# Side chains at the interface of a nanobody and dihydroorotate dehydrogenase

The target, a dihydroorotate dehydrogenase sequence from Hyphomicrobiales (possibly a single domain): MSNTNTRLIYKIATPVSLAAARHSGRYDGMAVDAADGYMHFSTAAQLGETLRLHFKGQSDLVILAVRTSDLAEHLLWEPSRGGQLFPHLHGGPLEMGAVEWEASVSVDDEGNCTLPEAVE

The starting binder, a nanobody of 118 residues: ELQLVESGGGLVQAGGSLTVSCAASGRTLGIQRMGWSRQAPGKERELVAVIFDNGIIRYADTVKGRFTISRDNAKNTLYLQMNSLKPEDTAMYYCAAKLDDNPYTTYWGQGTQVTVSG

Co-folded model of the target and the binder:
Amino acid sequence: MSNTNTRLIYKIATPVSLAAARHSGRYDGMAVDAADGYMHFSTAAQLGETLRLHFKGQSDLVILAVRTSDLAEHLLWEPSRGGQLFPHLHGGPLEMGAVEWEASVSVDDEGNCTLPEAVE
Amino acid sequence: ELQLVESGGGLVQAGGSLTVSCAASGRTLGIQRMGWSRQAPGKERELVAVIFDNGIIRYADTVKGRFTISRDNAKNTLYLQMNSLKPEDTAMYYCAAKLDDNPYTTYWGQGTQVTVSG
């Protein structure tokens, strides 16, 4: 697995999708995650391109930085955009205790955004 | 425009076997994964099996050992061989695919009904 030593991976979320998790401590992901049967994550190197290509014009996004060590065997690295391996969480909700930090981002209509400085 | 058409569903007795198929047409170049999901009445759609273009295969725990996914690239056809069928396998079975340039879009077929009696 080419990215098995990555400490943090990043979930793109929205305040609406996170609302229940603020109370329950468990995040079920976005509509696309439910449809696919796993949660989509990005590495630091993948996050900017993912936002630029697939999240154009979306304000009020939230980036969750998640410790890979807290996900263990449920985190699988699977082929996705461009044949690259991307981290996917199978088998359940994301425990919010695994989130190290979160930050708001917005992506303009052309795909431009400023990543949080903490993105490693 | 990638299009997916399922076939082969039907009524089968518990303990029996059935193969469903999915024919892909249109934009078939760049399919990175194909898979099967199912939806039983009153339940959410769930992933059953997936095959990636690098040969990795995954199954839901509920079907491991009983179902086999395979793909014939020459025919652009995906198969699901279902053995030892149980009444709880009753569902609409949907073919799904993703292209390598957009992981945030899934192409779905219309579904084929599998009903397991007994």

On the target, the site included a patch of nonpolar and ring-bearing side chains (Val32, His40, Thr50, His54 and Phe55), the acidic Asp36, and a strand region running from Leu76 through Glu78 and Pro79 to Leu85. All three binder loops, CDR1 to CDR3, reached this site. Numbering runs sequentially along each chain and follows no antibody scheme.

All structures and binding effects here were computed, and only experiments could confirm them. Each design was built on the best one so far, called the template.

## 1. Asp53 to Arg and Arg58 to Lys

Two changes were made to the binder's CDR2: Asp53 to Arg and Arg58 to Lys. Asp53 had no lasting contact, while Arg58 lay against target Leu76 and formed a salt bridge with Glu78. The predicted outcome for binding was a decline. No reliable pose emerged, and neither change could be blamed alone.

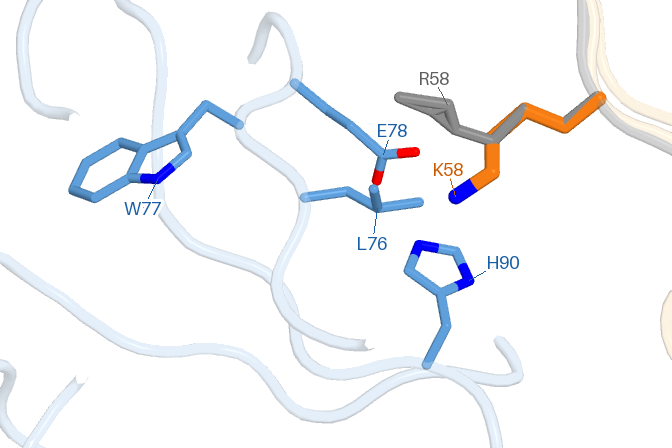
Arg58 to Lys, overlaid on the template's pose, with the old side chain gray, the new one orange, and target Leu76, Trp77, Glu78 and His90 blue. The close-ups each come from a single predicted structure, whose polar contacts are dashed; the text counts only contacts that most of the models share.

## 2. Tyr104 to Ser

Binder Tyr104, in CDR3, rested on target Val32, His40, Thr50, His54 and Phe55. With Tyr104 to Ser, the modelled hold on the target loosened greatly. The binder could not be placed with confidence, but a small polar side chain probably suited this patch poorly.

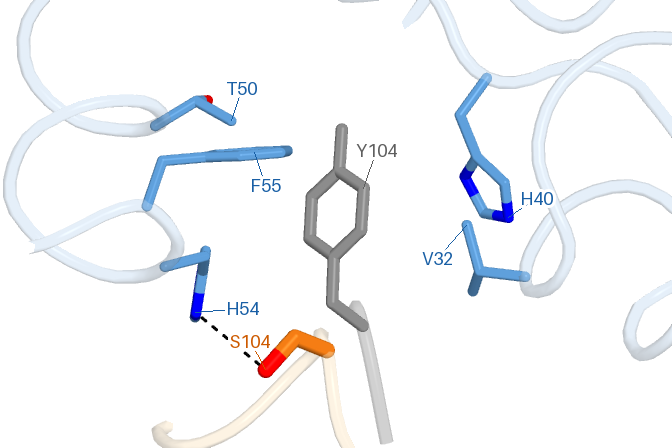
Tyr104 to Ser beside target Val32, His40, Thr50, His54 and Phe55.

## 3. Lys98 to Leu

Lys98 in CDR3 formed a salt bridge with target Asp36. Changing Lys98 to Leu reduced predicted engagement relative to the template. The pose was uncertain, though losing the charge pair was a plausible cause.

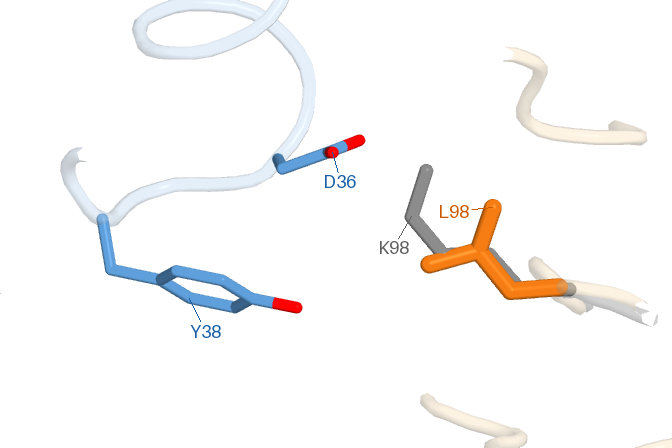
Lys98 to Leu near target Asp36 and Tyr38.

## 4. Tyr104 to Gly

The change Tyr104 to Gly removed the binder's ring from the patch around target Phe55. The computed outcome for binding was essentially no change, and the template was kept.

Glycine only grazed target Val32 and His54, and the pose shifted. Hydrogen bonds from binder Gln32 and Asp100 were lost, while binder Arg33, Phe52 and Asp101 gained contacts with target Asp36, Tyr38 and Ser80, respectively. This rearrangement may have offset the missing ring.

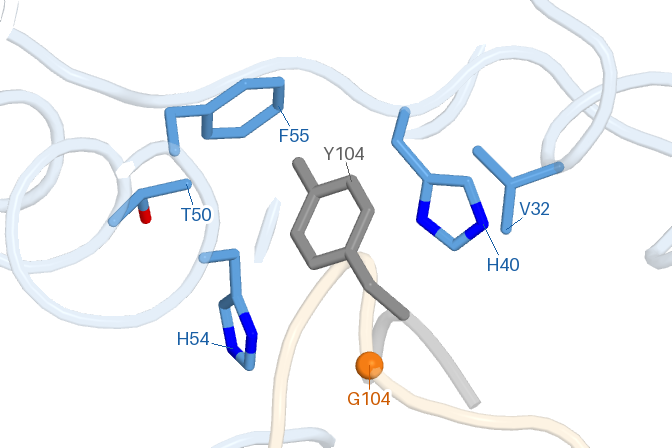
Tyr104 to Gly beside target Val32, His40, Thr50, His54 and Phe55.

## 5. Tyr104 to Met

Binder Tyr104 still covered the same patch. With Tyr104 to Met, the predicted hold tightened, and this design became the template. Methionine touched target His54 and Phe55, while binder Phe52 gained contact with target Tyr38. A flexible nonpolar chain may have settled easily here, although its reduced coverage did not explain the gain.

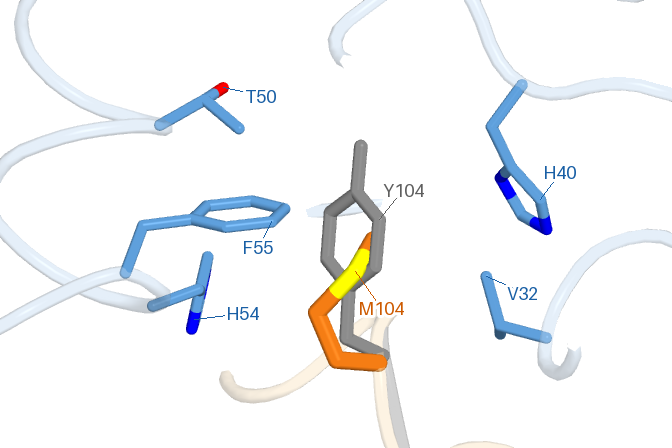
Tyr104 to Met beside target Val32, His40, Thr50, His54 and Phe55.

## 6. Asn54 to Ser and Ile56 to Leu

In CDR2, Asn54 rested on target Pro79, and Ile56 brushed target Trp77, Glu78 and Pro79. Together, Asn54 to Ser and Ile56 to Leu sharply reduced computed engagement. Packing around Pro79 may have suffered, but there was no dependable pose, and the two effects could not be separated.

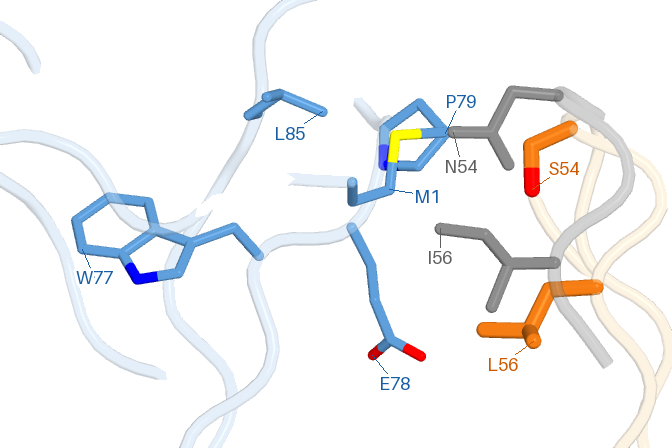
Asn54 to Ser and Ile56 to Leu near target Trp77, Glu78, Pro79 and Leu85.

## 7. Asp101 to Gln

A change was made where CDR3 only skimmed target His54: Asp101 to Gln. The predicted outcome was a decline in binding. No trustworthy pose resulted, and the faint original contact offered little explanation.

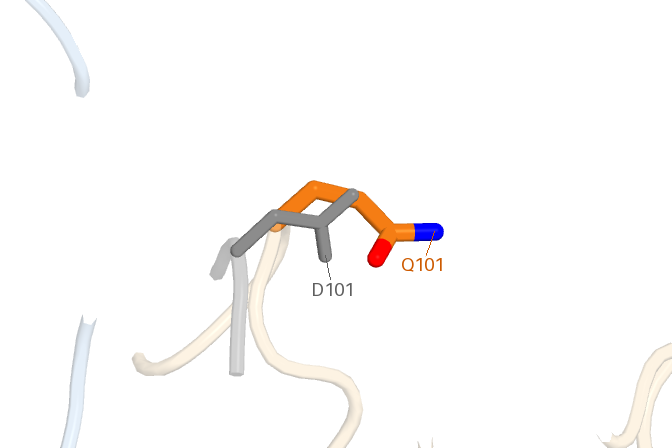
Asp101 to Gln, with no target residue close enough to be drawn.

## 8. Ile56 to Trp

Binder Ile56 made only glancing contact with target Trp77, Glu78 and Pro79. With Ile56 to Trp, the modelled hold tightened, and the change was carried forward alongside Met104.

The large indole lay against target Pro79 and Leu85, probably covering nonpolar surface that isoleucine could not reach. Binder Arg33 also gained a salt bridge with target Glu78 and a hydrogen bond to His88, although some packing elsewhere was lost.

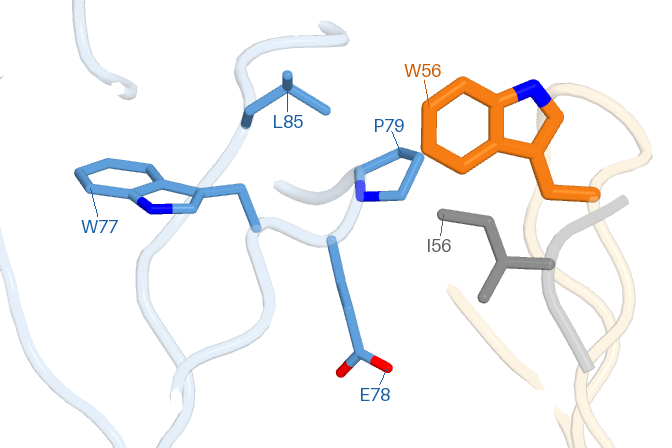
Ile56 to Trp near target Trp77, Glu78, Pro79 and Leu85.

## 9. Phe52 to Tyr

Phe52 in CDR2 sat against target Glu78 and Pro79. Changing Phe52 to Tyr left predicted engagement far below the template's. Tyrosine kept that packing and hydrogen-bonded to Glu78, but binder Arg33 lost its links to target Glu78 and His88. The hydroxyl may have competed with arginine for the carboxylate, so that the new bond cost more than it returned.

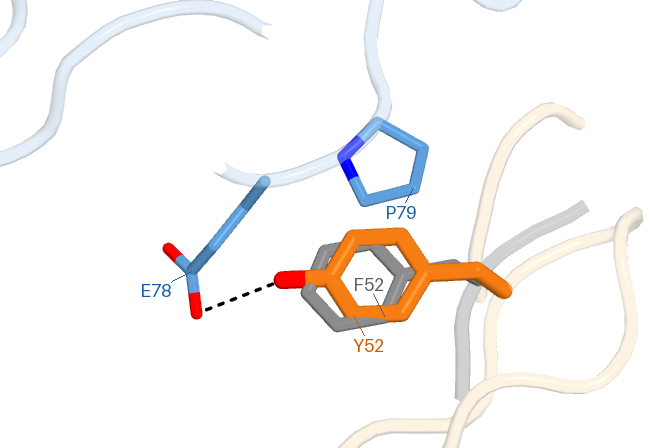
Phe52 to Tyr beside target Glu78 and Pro79.

## 10. Asp53 to Ser

The next change, Asp53 to Ser, altered a CDR2 residue with no persistent target contact. The computed outcome for binding was a decline. Serine found no partner either, while binder Arg33, Lys98 and Asp100 lost contacts with target His88, His40 and Arg81, respectively. The effect was presumably indirect, perhaps through loop shape.

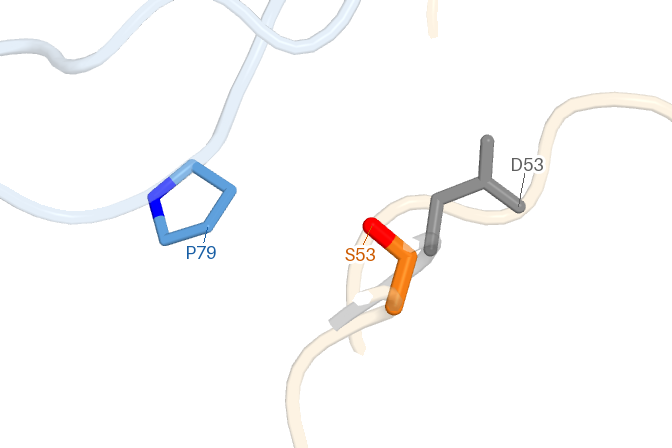
Asp53 to Ser, shown with target Pro79.

## 11. Met104 to Ile

In this template, binder Met104 leaned on target Phe55. With Met104 to Ile, the predicted hold loosened. Isoleucine touched target His54 and Phe55, but binder Arg33 lost its links to target Glu78 and His88, and binder Lys98 left target His40. Branching close to the backbone may have altered how the loop sat.

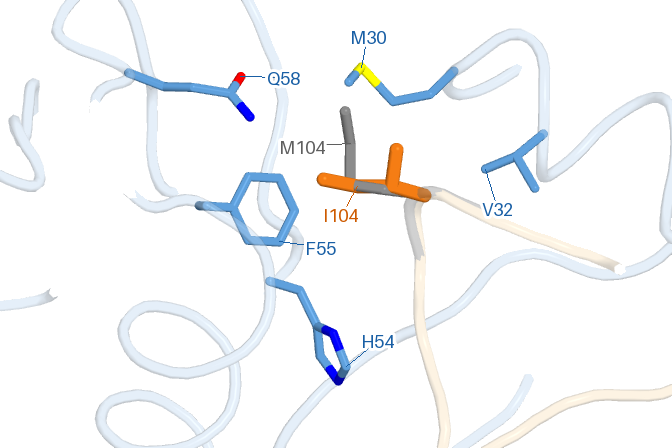
Met104 to Ile near target Met30, Val32, His54, Phe55 and Gln58.

## 12. Met34 to Ile and Met104 to Tyr

Met34 in CDR1 had no stable target contact, while Met104 in CDR3 touched target Phe55. Together, Met34 to Ile and Met104 to Tyr greatly improved computed engagement, and both entered the template.

Ile34 made no stable contact either, whereas Tyr104 spanned target Val32, His40, Thr50, His54 and Phe55. Binder Gln32 and Asp100 regained hydrogen bonds to the target backbone at Ser80 and Gly82. Broader coverage may have helped, but methionine had outperformed tyrosine in design 5. Ile34 or the presence of Trp56 could therefore have mattered, and neither change earned sole credit.

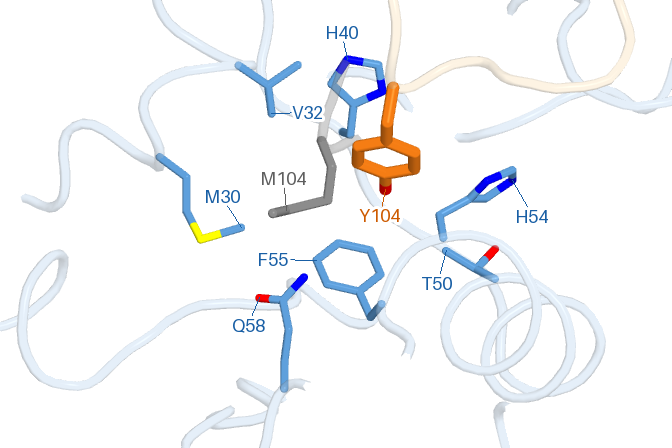
Met104 to Tyr among target residues including Val32, His40, Thr50, His54 and Phe55.

## 13. Arg58 to Lys

Binder Arg58 lay across target Leu76 and Glu78, pairing with the latter's charge. A single change was made: Arg58 to Lys. The predicted outcome was a steep decline in binding. Lysine scarcely reached target Leu76, Glu78 and His90. Positive charge alone seemed insufficient without arginine's length and flat guanidinium group.

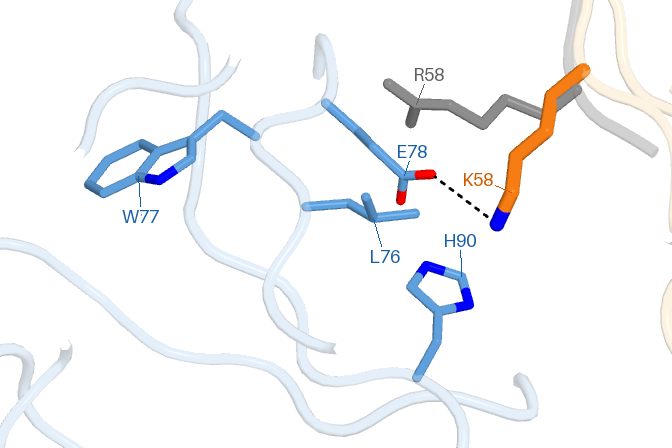
Arg58 to Lys near target Leu76, Trp77, Glu78 and His90.

## 14. Tyr104 to Phe

Binder Tyr104 covered target Val32, His40, Thr50, His54 and Phe55. With Tyr104 to Phe, the modelled hold was about the same, and the template kept tyrosine. Phenylalanine covered the same residues, although binder Asn102 lost its hydrogen bond to target His54. The hydroxyl apparently added little to the ring's contribution.

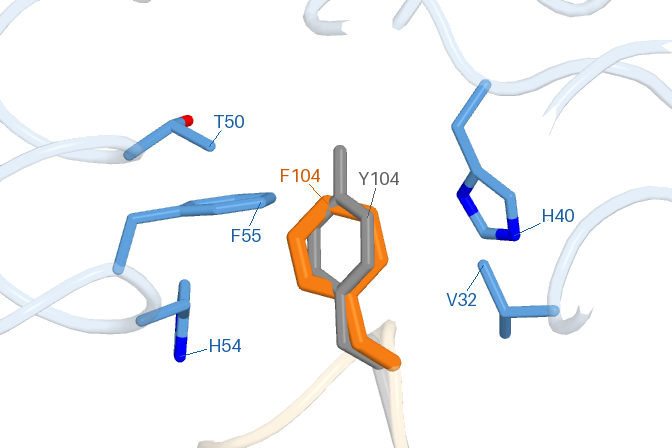
Tyr104 to Phe beside target Val32, His40, Thr50, His54 and Phe55.

## 15. Thr106 to Arg

Thr106 in CDR3 hydrogen-bonded to target Asp36. Changing Thr106 to Arg greatly reduced predicted engagement. The new arginine formed a salt bridge with Asp36, but binder Arg33 lost its bridge to target Glu78, and binder Arg58 and Asn102 also lost contacts. Accommodating the longer side chain probably disturbed the wider interface.

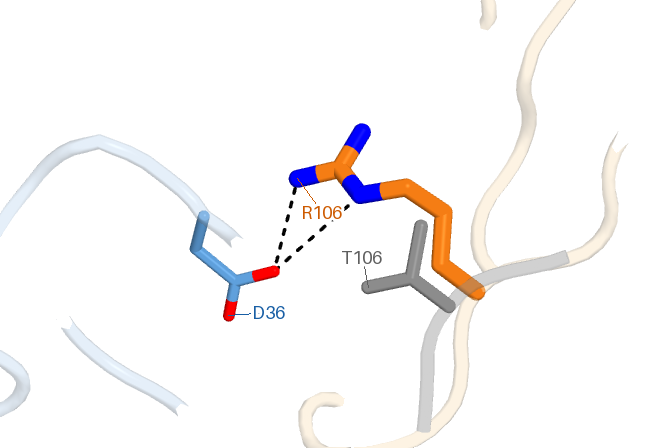
Thr106 to Arg beside target Asp36.

## 16. Tyr104 to Gln

The change Tyr104 to Gln replaced the binder's ring on the patch around target Phe55 with an amide. The computed outcome was a large decline in binding. Glutamine touched Phe55 and hydrogen-bonded to target Gln58 and the His54 backbone, while binder Asp100 lost its bonds to target Gly82 and Gly83. The new polar contacts apparently could not repay those losses and the reduced packing.

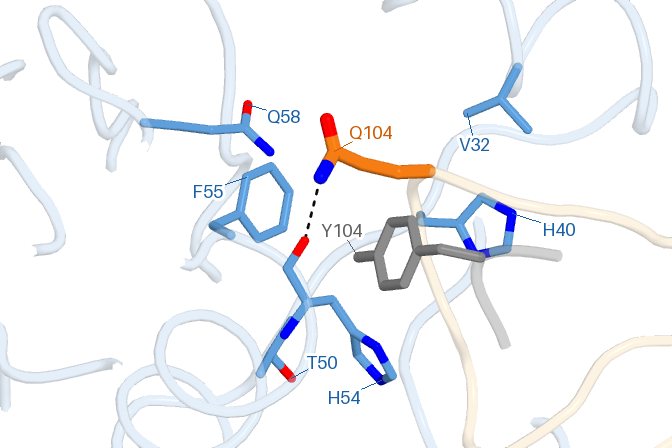
Tyr104 to Gln near target Val32, His40, Thr50, His54, Phe55 and Gln58.

## 17. Asp101 to Tyr

Binder Asp101 lightly brushed target His54 and Arg81. With Asp101 to Tyr, the predicted hold loosened. The ring settled against target Arg81 and Gly82, but neighboring binder Asp100 lost hydrogen bonds to the target backbone, and binder Arg58 traded packing on target Glu78 for contact with His90. The added bulk may have displaced more useful interactions.

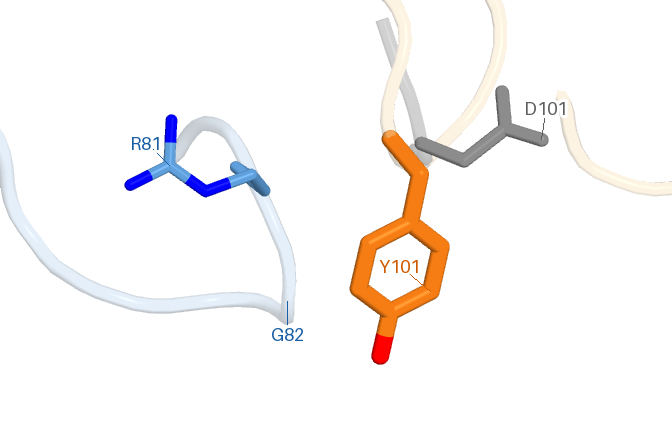
Asp101 to Tyr beside target Arg81 and Gly82.

## The best design and what the target favored

Design 12 was the best overall: ELQLVESGGGLVQAGGSLTVSCAASGRTLGIQRIGWSRQAPGKERELVAVIFDNGWIRYADTVKGRFTISRDNAKNTLYLQMNSLKPEDTAMYYCAAKLDDNPYTTYWGQGTQVTVSG

It differed from the start by Met34 to Ile and Ile56 to Trp, with position 104 back at tyrosine. Its predicted binding was far better than the start's, and its interface was modelled with confidence.

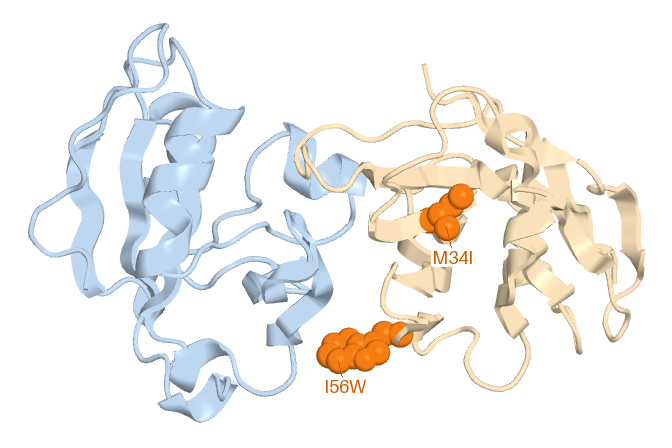
The final complex, with the target pale blue, the binder pale orange, and the side chains that differ from the start as orange spheres.

Along the target's strand region, the predictions favored aromatic packing from binder Phe52 and Trp56 around target Pro79, with arginines at binder positions 33 and 58 pairing with target Glu78. Binder Gln32 and Asp100 supplied hydrogen bonds to the nearby target backbone.

In CDR3, they favored a positive Lys98 and a small, hydrogen-bonding Thr106 facing target Asp36, while binder Asn102 and Pro103 rested on target His54. In the final background, binder position 104 did best with an aromatic ring, either tyrosine or phenylalanine. That preference depended on context, since methionine had helped earlier and glycine had been tolerated in a shifted pose.

The predictions argued against serine, glutamine or isoleucine at binder position 104, lysine at 58, tyrosine at 52, leucine at 98 and arginine at 106. They also favored keeping binder Asp53 and Asp101, despite little direct contact. An added hydrogen bond or salt bridge was often a poor trade when established contacts elsewhere were lost with it.